Q: The target is the protein with UniProt accession Q56419: MEGRTLEEVQEEVFKRHGVLVPKKELEDLAKALEEAGLLLTEKVEARLKEEEEKLKRERPMRLAGLSYPEGEREARAFLEAFRASYPGEGEEARVLLMPHLEPSRVPEVYGAALAALEKTPPPERIYLVGVAHRPLKEKAAALPVPFQTPFGPALPDLPALQALDALLPFELFNTPLAFREEHSLELPLFFLKGRFPEARVLPLLVARRSPELGEALKVVLRDFPGLLVLAVDLSHVGPRFGDTPLTRTLAEEARRRDLGFLERLAEGEPEAALAFLGANPTRIDGVEVVASLLPLLRERKGKVLAHRLDLEAPTLSAVGAGTLVL

The starting design is a 104-residue minibinder: SPIEEAKRLIEEAIRLAQEGREEEALEKLKEAIKILIENGASPEEVAEIAFRAAMELVRRGAPPELILRLAKEVARAAEEAGASPETVQKIVIEAYDRIREEVG

Modelled complex:
């Protein structure tokens, strides 16, 4: 009900129009409006249930033709162009941190990830850990179905996913709809599937810090070895994110904070990396993922291959992106 | 005593598993685990029990889905008996490790 009693409505109508509408008619109107709202809710719920059932079989491309090409041939050329945008050499990764920001905004950062993959032996499977942008029923979730790409379906590693689910104190397969539009998996997966077409995937999302996920993944990775990918963006600064307009000083501070975070991760010191961020009010997407995966990041040394603070001139805002190998 | 009752339930669960009566074995095991946790059993003791049951299921050729269901039912029984999420996870990880060591 819109927060007014029927008596209050009746009184207001009488004051304004000189007509006393019988309480019965107001009650009938209120009931009709409730029934119409219930029917609309039922239609929305039925559509969501249908979408959920589709997601139990496969996850279709949502960003083909928008963020990357639909066709396999054009998609292959797209990968080559991104690789070429990073002139450096990669290093072998056991753990790869890469962005999920729109690829055209940070081409050399994605190119650095491709360079790392060139040096990385083809894994049997990829643990792809993104950031949930929709609420999850639990701290983390997975979707154990094929994810479509221009390079063919990325098949789930069902045994590894089932082992992971068994080792968690909550149901891992808990929120299929959260995957429907989740770009933090789709955008990195395009690059990963293009480079490792035969690797199976564990598509994982983190909504909130889950130490339990890290402990379980440590066991599963030991028994089902593969590439661990943290698909995370870095600093979010400026008015689009609730901050003051970006200045040169604030941008340099954000860049230094991103690099300080990445460098501490590269030293095998993930707790120190998180503590370094604790004095900064600026949001970083990667915090919940890193905080969940501490057992997998400790004592792993590596290298920062690329970083960009991508400026959005119209909004006086920016987003940081980086590529780190461990 | 509750500990003796739990022991009888465990022995019955293992016998049922050996006979291929897998659903009945799971129910007896759940009951035993609840009793043990309510009476102060350590995560290691519960993991050993889960390991013994899992090994009988493996020897019988039980489908992987049933073995994974065992892990979930052990976790659920521990939680219902008041174990913390951390304790529940320790139990499951310890049992998994023992199974892996035995199977290779």
């Amino acid at each position: 009900m819109e927060g007014r009693t029927l008596e209050e409505v009746q009184e207001e109508v009488f004051k304004r129009h000189g007509v006393l509408v019988p309480k019965k008619e107001l009650e009938d109107l209120a009931k009709a409006l409730e029934e119409a709202g219930l029917l609309l809710t039922e239609k929305v719920e039925a559509r969501l249930k249908e979408e959920e059932e589709k997601l139990k079989r496969e996850r279709p491309m949502r960003l083909a033709g928008l963020s990357y090409p639909e066709g396999e041939r054009e998609a292959r050329a797209f990968l080559e162009a991104f690789r070429a945008s990073y002139p450096g050499e990669g290093e072998e990764a056991r753990v790869l941190l890469m962005p999920h920001l729109e690829p055209s905004r940070v081409p050399e950062v994605y190119g650095a990830a491709l360079a790392a993959l060139e040096k990385t032996p083809p894994p049997e499977r990829i643990y792809l850990v993104g950031v949930a942008h929709r609420p999850l029923k639990e701290k983390a979730a997975a979707l154990p179905v094929p994810f479509q790409t221009p390079f063919g379906p990325a098949l789930p590693d069902l045994p590894a996913l089932q082992a992971l689910d068994a080792l968690l104190p909550f149901e891992l397969f808990n929120t299929p709809l959260a995957f429907r539009e989740e770009h933090s998996l789709e955008l990195p997966l395009f690059f990963l599937k293009g480079r490792f077409p035969e690797a199976r995937v564990l598509p994982l999302l983190v909504a909130r810090r889950s130490p339990e996920l890290g402990e379980a993944l440590k066991v599963v990775l030991r028994d089902f070895p593969g590439l661990l990918v943290l698909a995370v963006d870095l600093s979010h600064v400026g008015p689009r994110f609730g901050d003051t307009p970006l200045t040169r000083t604030l941008a340099e501070e954000a860049r230094r904070r991103d690099l300080g975070f990445l460098e501490r991760l590269a030293e095998g010191e993930p707790e120190a990396a998180l503590a370094f961020l604790g004095a900064n009010p600026t949001r970083i997407d990667g915090v919940e993922v890193v905080a969940s995966l501490l057992p997998l990041l400790r004592e792993r040394k590596g290298k920062v291959l690329a970083h960009r603070l991508d400026l959005e001139a119209p909004t006086l805002s920016a987003v940081g992106a980086g590529t780190l190998v461990l | 005593s509750p500990i003796e009752e739990a022991k009888r339930l465990i022995e019955e669960a293992i016998r049922l598993a050996q006979e291929g009566r897998e659903e009945e074995a799971l129910e007896k095991l759940k009951e035993a685990i609840k009793i043990l946790i309510e009476n102060g059993a350590s995560p290691e003791e519960v993991a050993e029990i889960a390991f013994r049951a899992a090994m009988e299921l493996v020897r019988r050729g039980a489908p992987p889905e049933l073995i994974l269901r065992l892990a979930k039912e052990v976790a659920r029984a521990a939680e219902e008996a008041g174990a913390s999420p951390e304790t529940v996870q320790k139990i499951v990880i310890e049992a998994y490790d023992r199974i892996r060591e035995e199977v290779g």

How does it sit on the target?

A: It has no reliable placement. All structures and outcomes here are computed from predicted interfaces, not measured. Each candidate is compared with the reference, the best design so far.

Q: What does V92->A do, in binder helix 5?

A: V92 has no dependable contacts to begin with. The candidate scores above the start and becomes the reference. A92 rests against target L167, suggesting that a smaller side chain lets the helix settle onto this leucine.

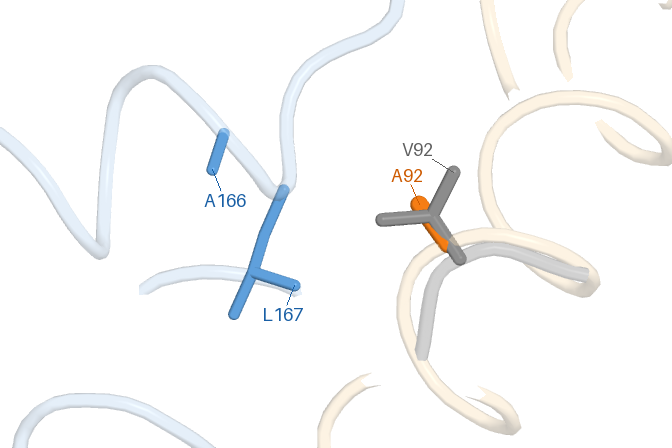
V92->A is shown near target A166 and L167, with the old side chain gray, the new orange and target residues blue. Each close-up shows one of several predicted models, with close polar atoms joined by dashes; the text counts only contacts that most of the models share.

Q: And E79->L/Y96->I?

A: E79, in helix 4, grazes target P169. Y96, in helix 5, lies against target L167, V219 and D223, hydrogen-bonding to the last. The predicted effect is negative, and placement becomes uncertain. Losing tyrosine's ring and hydroxyl is a plausible cause, though neither mutation is isolated.

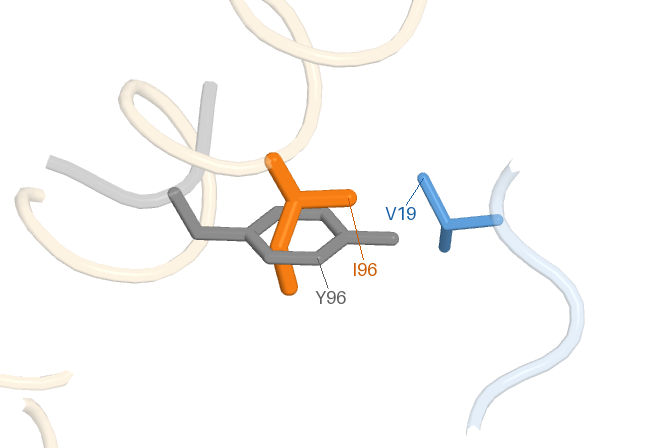
Y96->I appears near target V19, with the old binder overlaid on the new pose.

Q: What about A71->V/Q89->R?

A: A71, in helix 4, has no consistent partner. Q89, in helix 5, hydrogen-bonds to the target backbone at L167 and E212. The pair is superior by the score and is kept. V71 meets target A166, while R89 trades those bonds for contact with target E215. Binder K72 gains target A166, Y96 exchanges packing against target D223 for A163, and binder P85 and V88 leave target P169. Added nonpolar contact may explain the gain, but neither mutation can take sole credit.

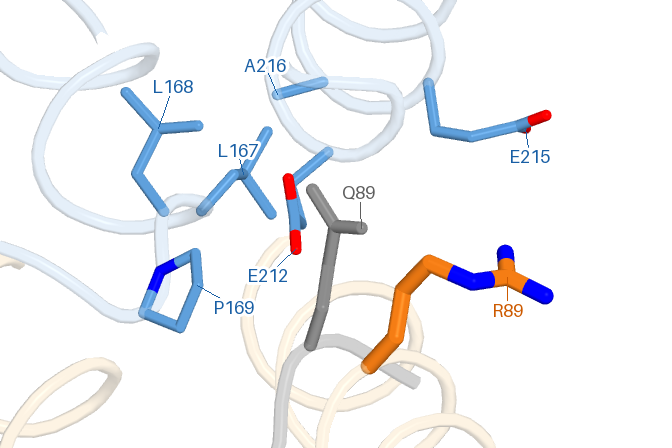
Q89->R is shown among target L167, P169, E212 and E215.

Q: What happens with V71->F?

A: V71 sits against target A166. The candidate scores far below the reference and loses its defined placement. The ring is probably too bulky for a space that accepts alanine or valine.

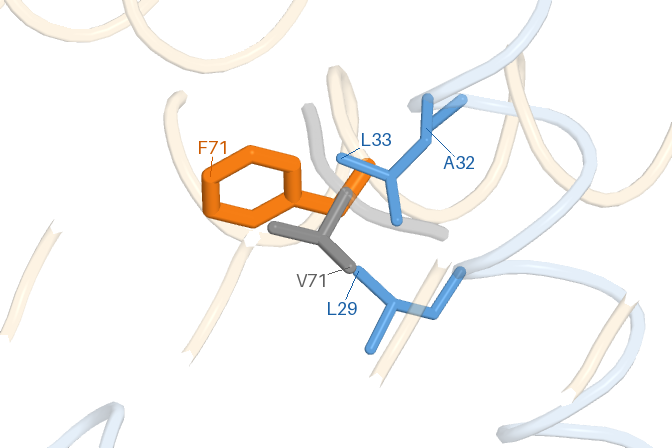
V71->F appears near target L29, A32 and L33, with the old binder overlaid on the new pose.

Q: How does R89->Q/V103->R fare?

A: R89 contacts target E215, while V103, late in helix 5, has no regular partner. This pair is inferior by the score. Q89 recovers its backbone bonds, binder P85 and V88 regain target P169, and binder L68 reaches target A163. R103 makes no lasting contact, so the contacts leave the decline unexplained.

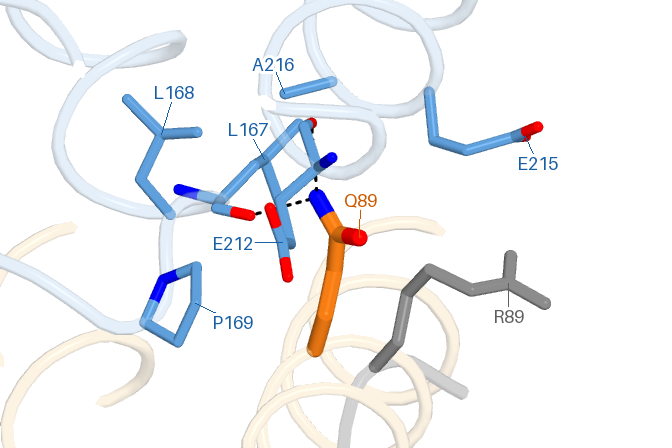
R89->Q is drawn with target L167, P169, E212 and E215.

Q: And K72->S/R100->M?

A: K72, in helix 4, forms a salt bridge with target D165 and hydrogen-bonds to the backbone of D165, L168 and F170. R100, in helix 5, pairs with target D223. The predicted effect is strongly negative, with no trustworthy pose. Both positive charges facing target acids disappear, and serine is probably too short to reach that backbone, although the two losses cannot be separated.

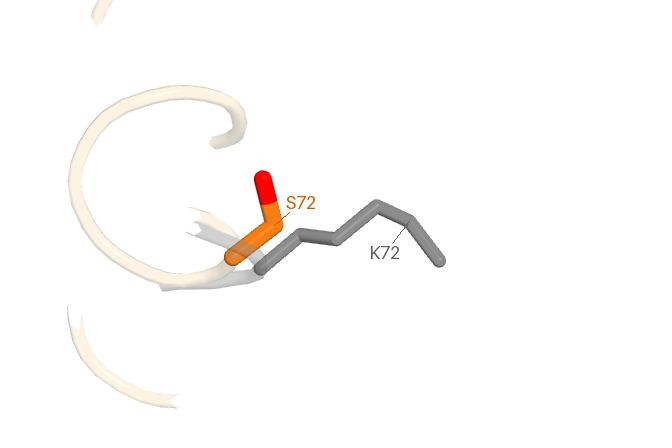
K72->S is shown with the old binder overlaid on the new pose and no target residue close enough to draw.

Q: What comes of E65->R/L68->Y/E86->W?

A: In helix 4, E65 brushes target Q162 and L68 leans against it. E86, in helix 5, has no stable contact. The candidate is far inferior by the score and cannot be placed reliably. Tyrosine may crowd the target helix, but the tryptophan could also be responsible.

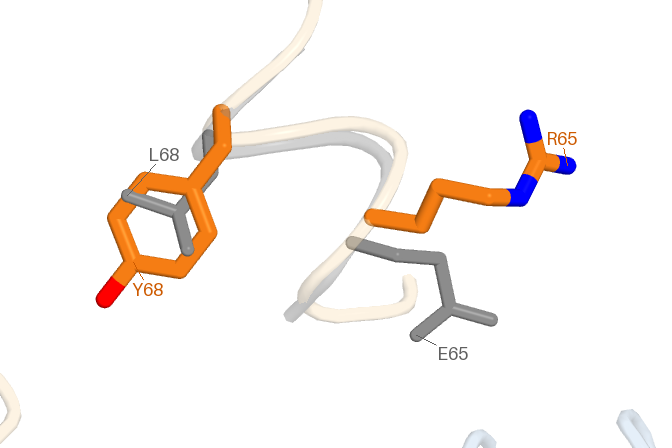
L68->Y and E65->R are shown with the old binder overlaid on the new pose and no target residue nearby.

Q: What about R89->Q/I99->W?

A: The reference still has R89 against target E215, and I99, in helix 5, has no persistent partner. This candidate scores far above the reference and replaces it. Q89 bonds to the backbone of target L167 and E212, and joins binder P85 and V88 around target P169. Target A163 gains binder L68 and loses binder Y96. Glutamine's amide seems well suited to that backbone, yet the same mutation scores below the reference alongside V103->R. The accompanying mutations therefore appear to matter, though neither W99 nor R103 consistently meets the target.

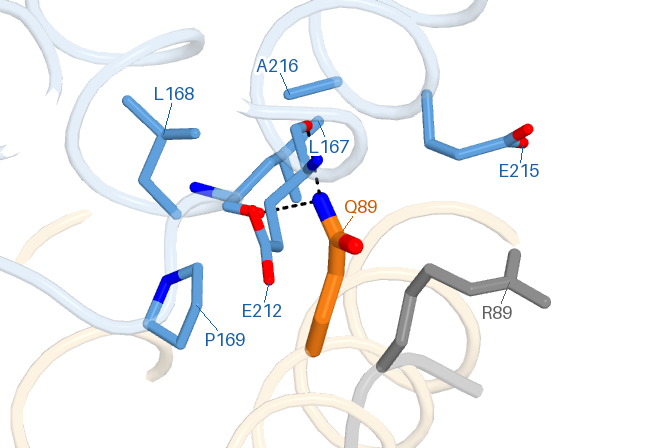
R89->Q appears beside target L167, P169, E212 and E215.

Q: How about L68->Y/Q89->W/W99->I?

A: L68 lies along target Q162, A163 and A166, Q89 makes its backbone bonds, and W99 has no regular partner. The result falls far below the reference, and the pose becomes uncertain. Tryptophan cannot reproduce glutamine's hydrogen bonding, and either new ring might crowd the interface.

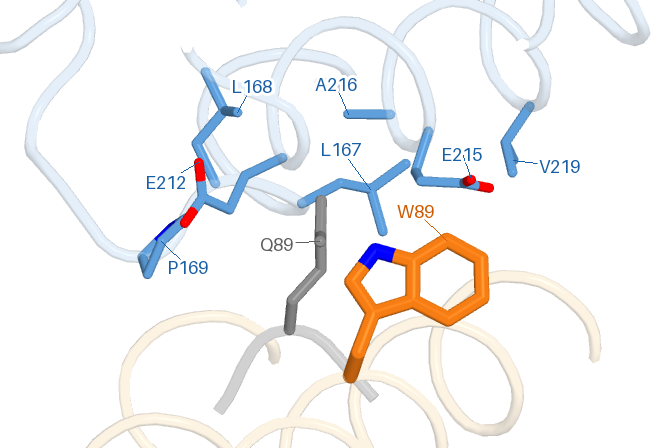
Q89->W is shown among target L167, P169, E212, E215 and V219.

Q: What does I93->L/W99->I do?

A: I93, in helix 5, touches target L167 and V219, while W99 still lacks a partner. The predicted effect is positive, and both mutations carry forward. L93 meets the same two residues, and I99 makes no lasting contact. Leucine's different branching may fit this hydrophobic patch better, but the pair does not establish that.

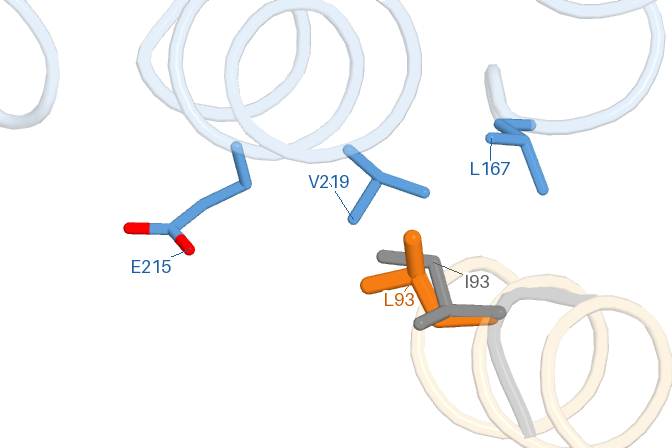
I93->L is drawn with target L167, E215 and V219.

Q: And E79->K/L93->I?

A: E79 skims target P169, and L93 covers target L167 and V219. The candidate scores about level with the reference, which stays. K79 adds a hydrogen bond to the backbone of target P169, and I93 keeps leucine's partners. Either both mutations matter little or their effects cancel.

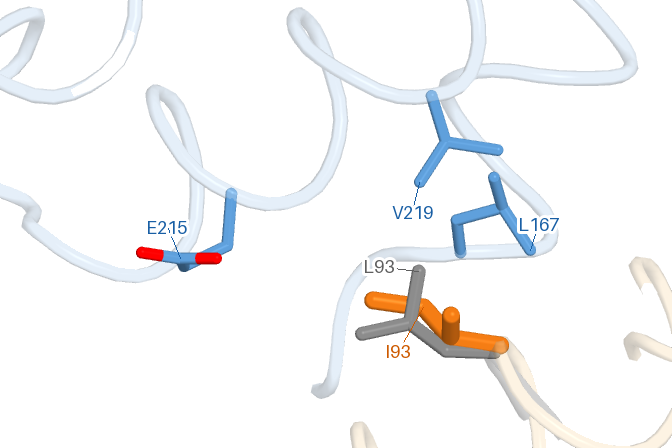
L93->I appears beside target L167, E215 and V219.

Q: What happens with R76->H/D97->Q?

A: Both make salt bridges: R76, in helix 4, with target E171, and D97, in helix 5, with target R222. By the score, the candidate is inferior. H76 loses regular contact, and Q97 only grazes target V219 and R222. Complementary charge probably helps at one or both positions.

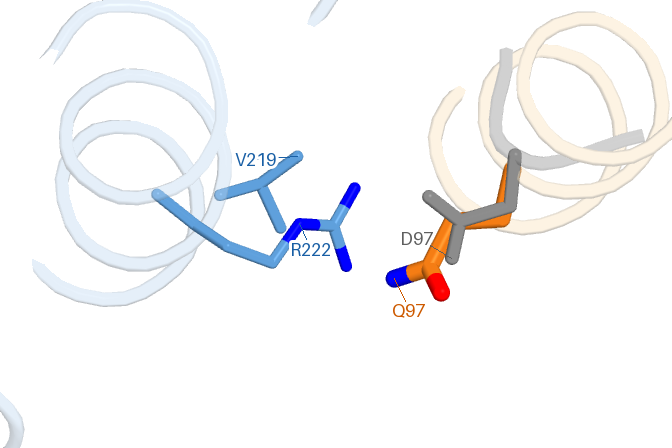
D97->Q is shown near target V219 and R222.

Q: What about E65->R alone?

A: E65 lightly contacts target Q162. The predicted effect is roughly neutral, so the reference stands. R65 touches that glutamine just as lightly, and binder R100 now lies near the like-charged target R222. This suggests that the earlier drop with E65->R/L68->Y/E86->W involves one or both aromatic replacements.

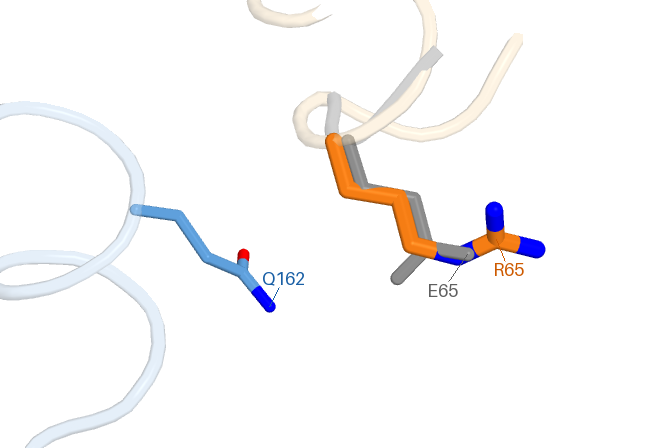
E65->R is drawn beside target Q162.

Q: How does E79->K/P85->R fare?

A: E79 brushes target P169, and P85, in helix 5, rests on it. The score is essentially unchanged, and neither mutation is kept. K79 bonds to that proline's backbone. R85 contacts target P169 and F170 and forms salt bridges with E138 and E212, but also approaches target K139. Repulsion, or the cost of shedding water, may offset the new bonds.

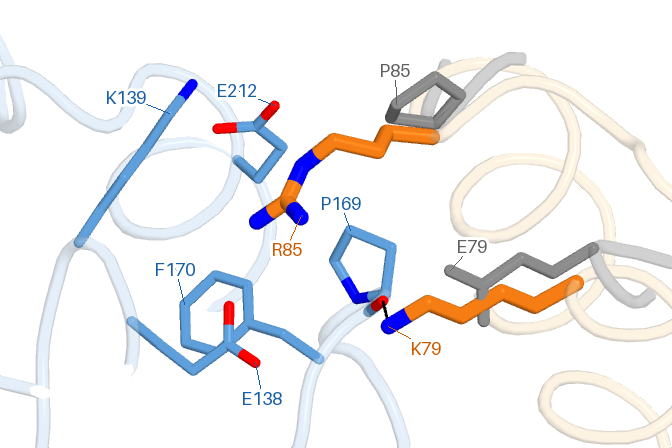
P85->R and E79->K appear with target E138, K139, P169, F170 and E212.

Q: And L57->F/P85->R/L93->I?

A: L57, in helix 3, has no consistent target partner. P85 meets target P169, and L93 meets target L167 and V219. The candidate roughly ties with the reference and is not adopted. F57 finds no partner, R85 keeps target P169 and pairs with E138, and I93 adds target E215. Extra contacts at the margin apparently bring little net benefit.

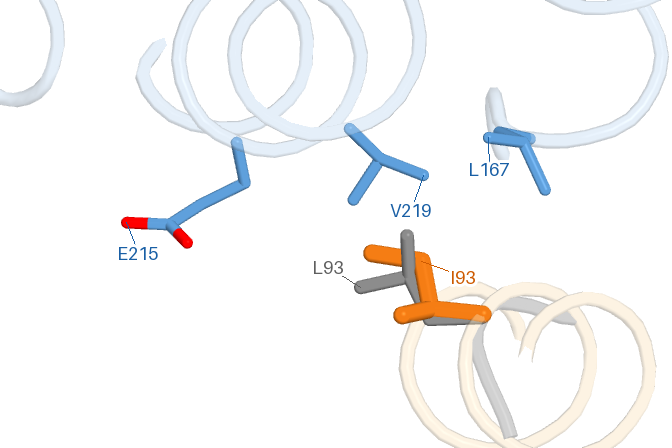
L93->I is shown against target L167, E215 and V219.

Q: Which design is best overall?

A: It is the one reached through I93->L/W99->I, whose net mutations from the start are A71->V/V92->A/I93->L. It scores far above the start and has a confidently predicted interface.

Its sequence is: SPIEEAKRLIEEAIRLAQEGREEEALEKLKEAIKILIENGASPEEVAEIAFRAAMELVRRGAPPELILRLVKEVARAAEEAGASPETVQKIALEAYDRIREEVG

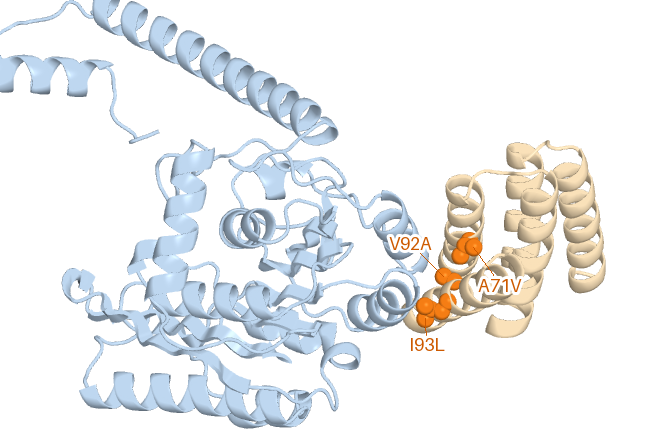
The final complex shows the target in pale blue and the binder in pale orange, with side chains that differ from the start as orange spheres.

Q: What does this target want from a binder?

A: The predictions favor two helices covering the nonpolar target residues A166, L167, P169 and V219. On the binder, that means a small residue at 92, the only gain isolated by a single mutation, moderate aliphatic side chains at 68 and 71, and leucine or isoleucine at 93. Binder Y96 supplies both a ring and a hydrogen bond, while P85 and V88 cover target P169.

Around this patch, they favor binder K72 and Q89 bonding to the target backbone, and opposite charges in pairs: binder K72, R76, D97 and R100 with target D165, E171, R222 and D223, respectively. Support for these comes from combined mutations. The predictions disfavor removing those charges, putting phenylalanine at 71 and, less certainly, placing large rings at 68 or 89. Added positive charges at 65, 79 and 85 bring no clear predicted gain.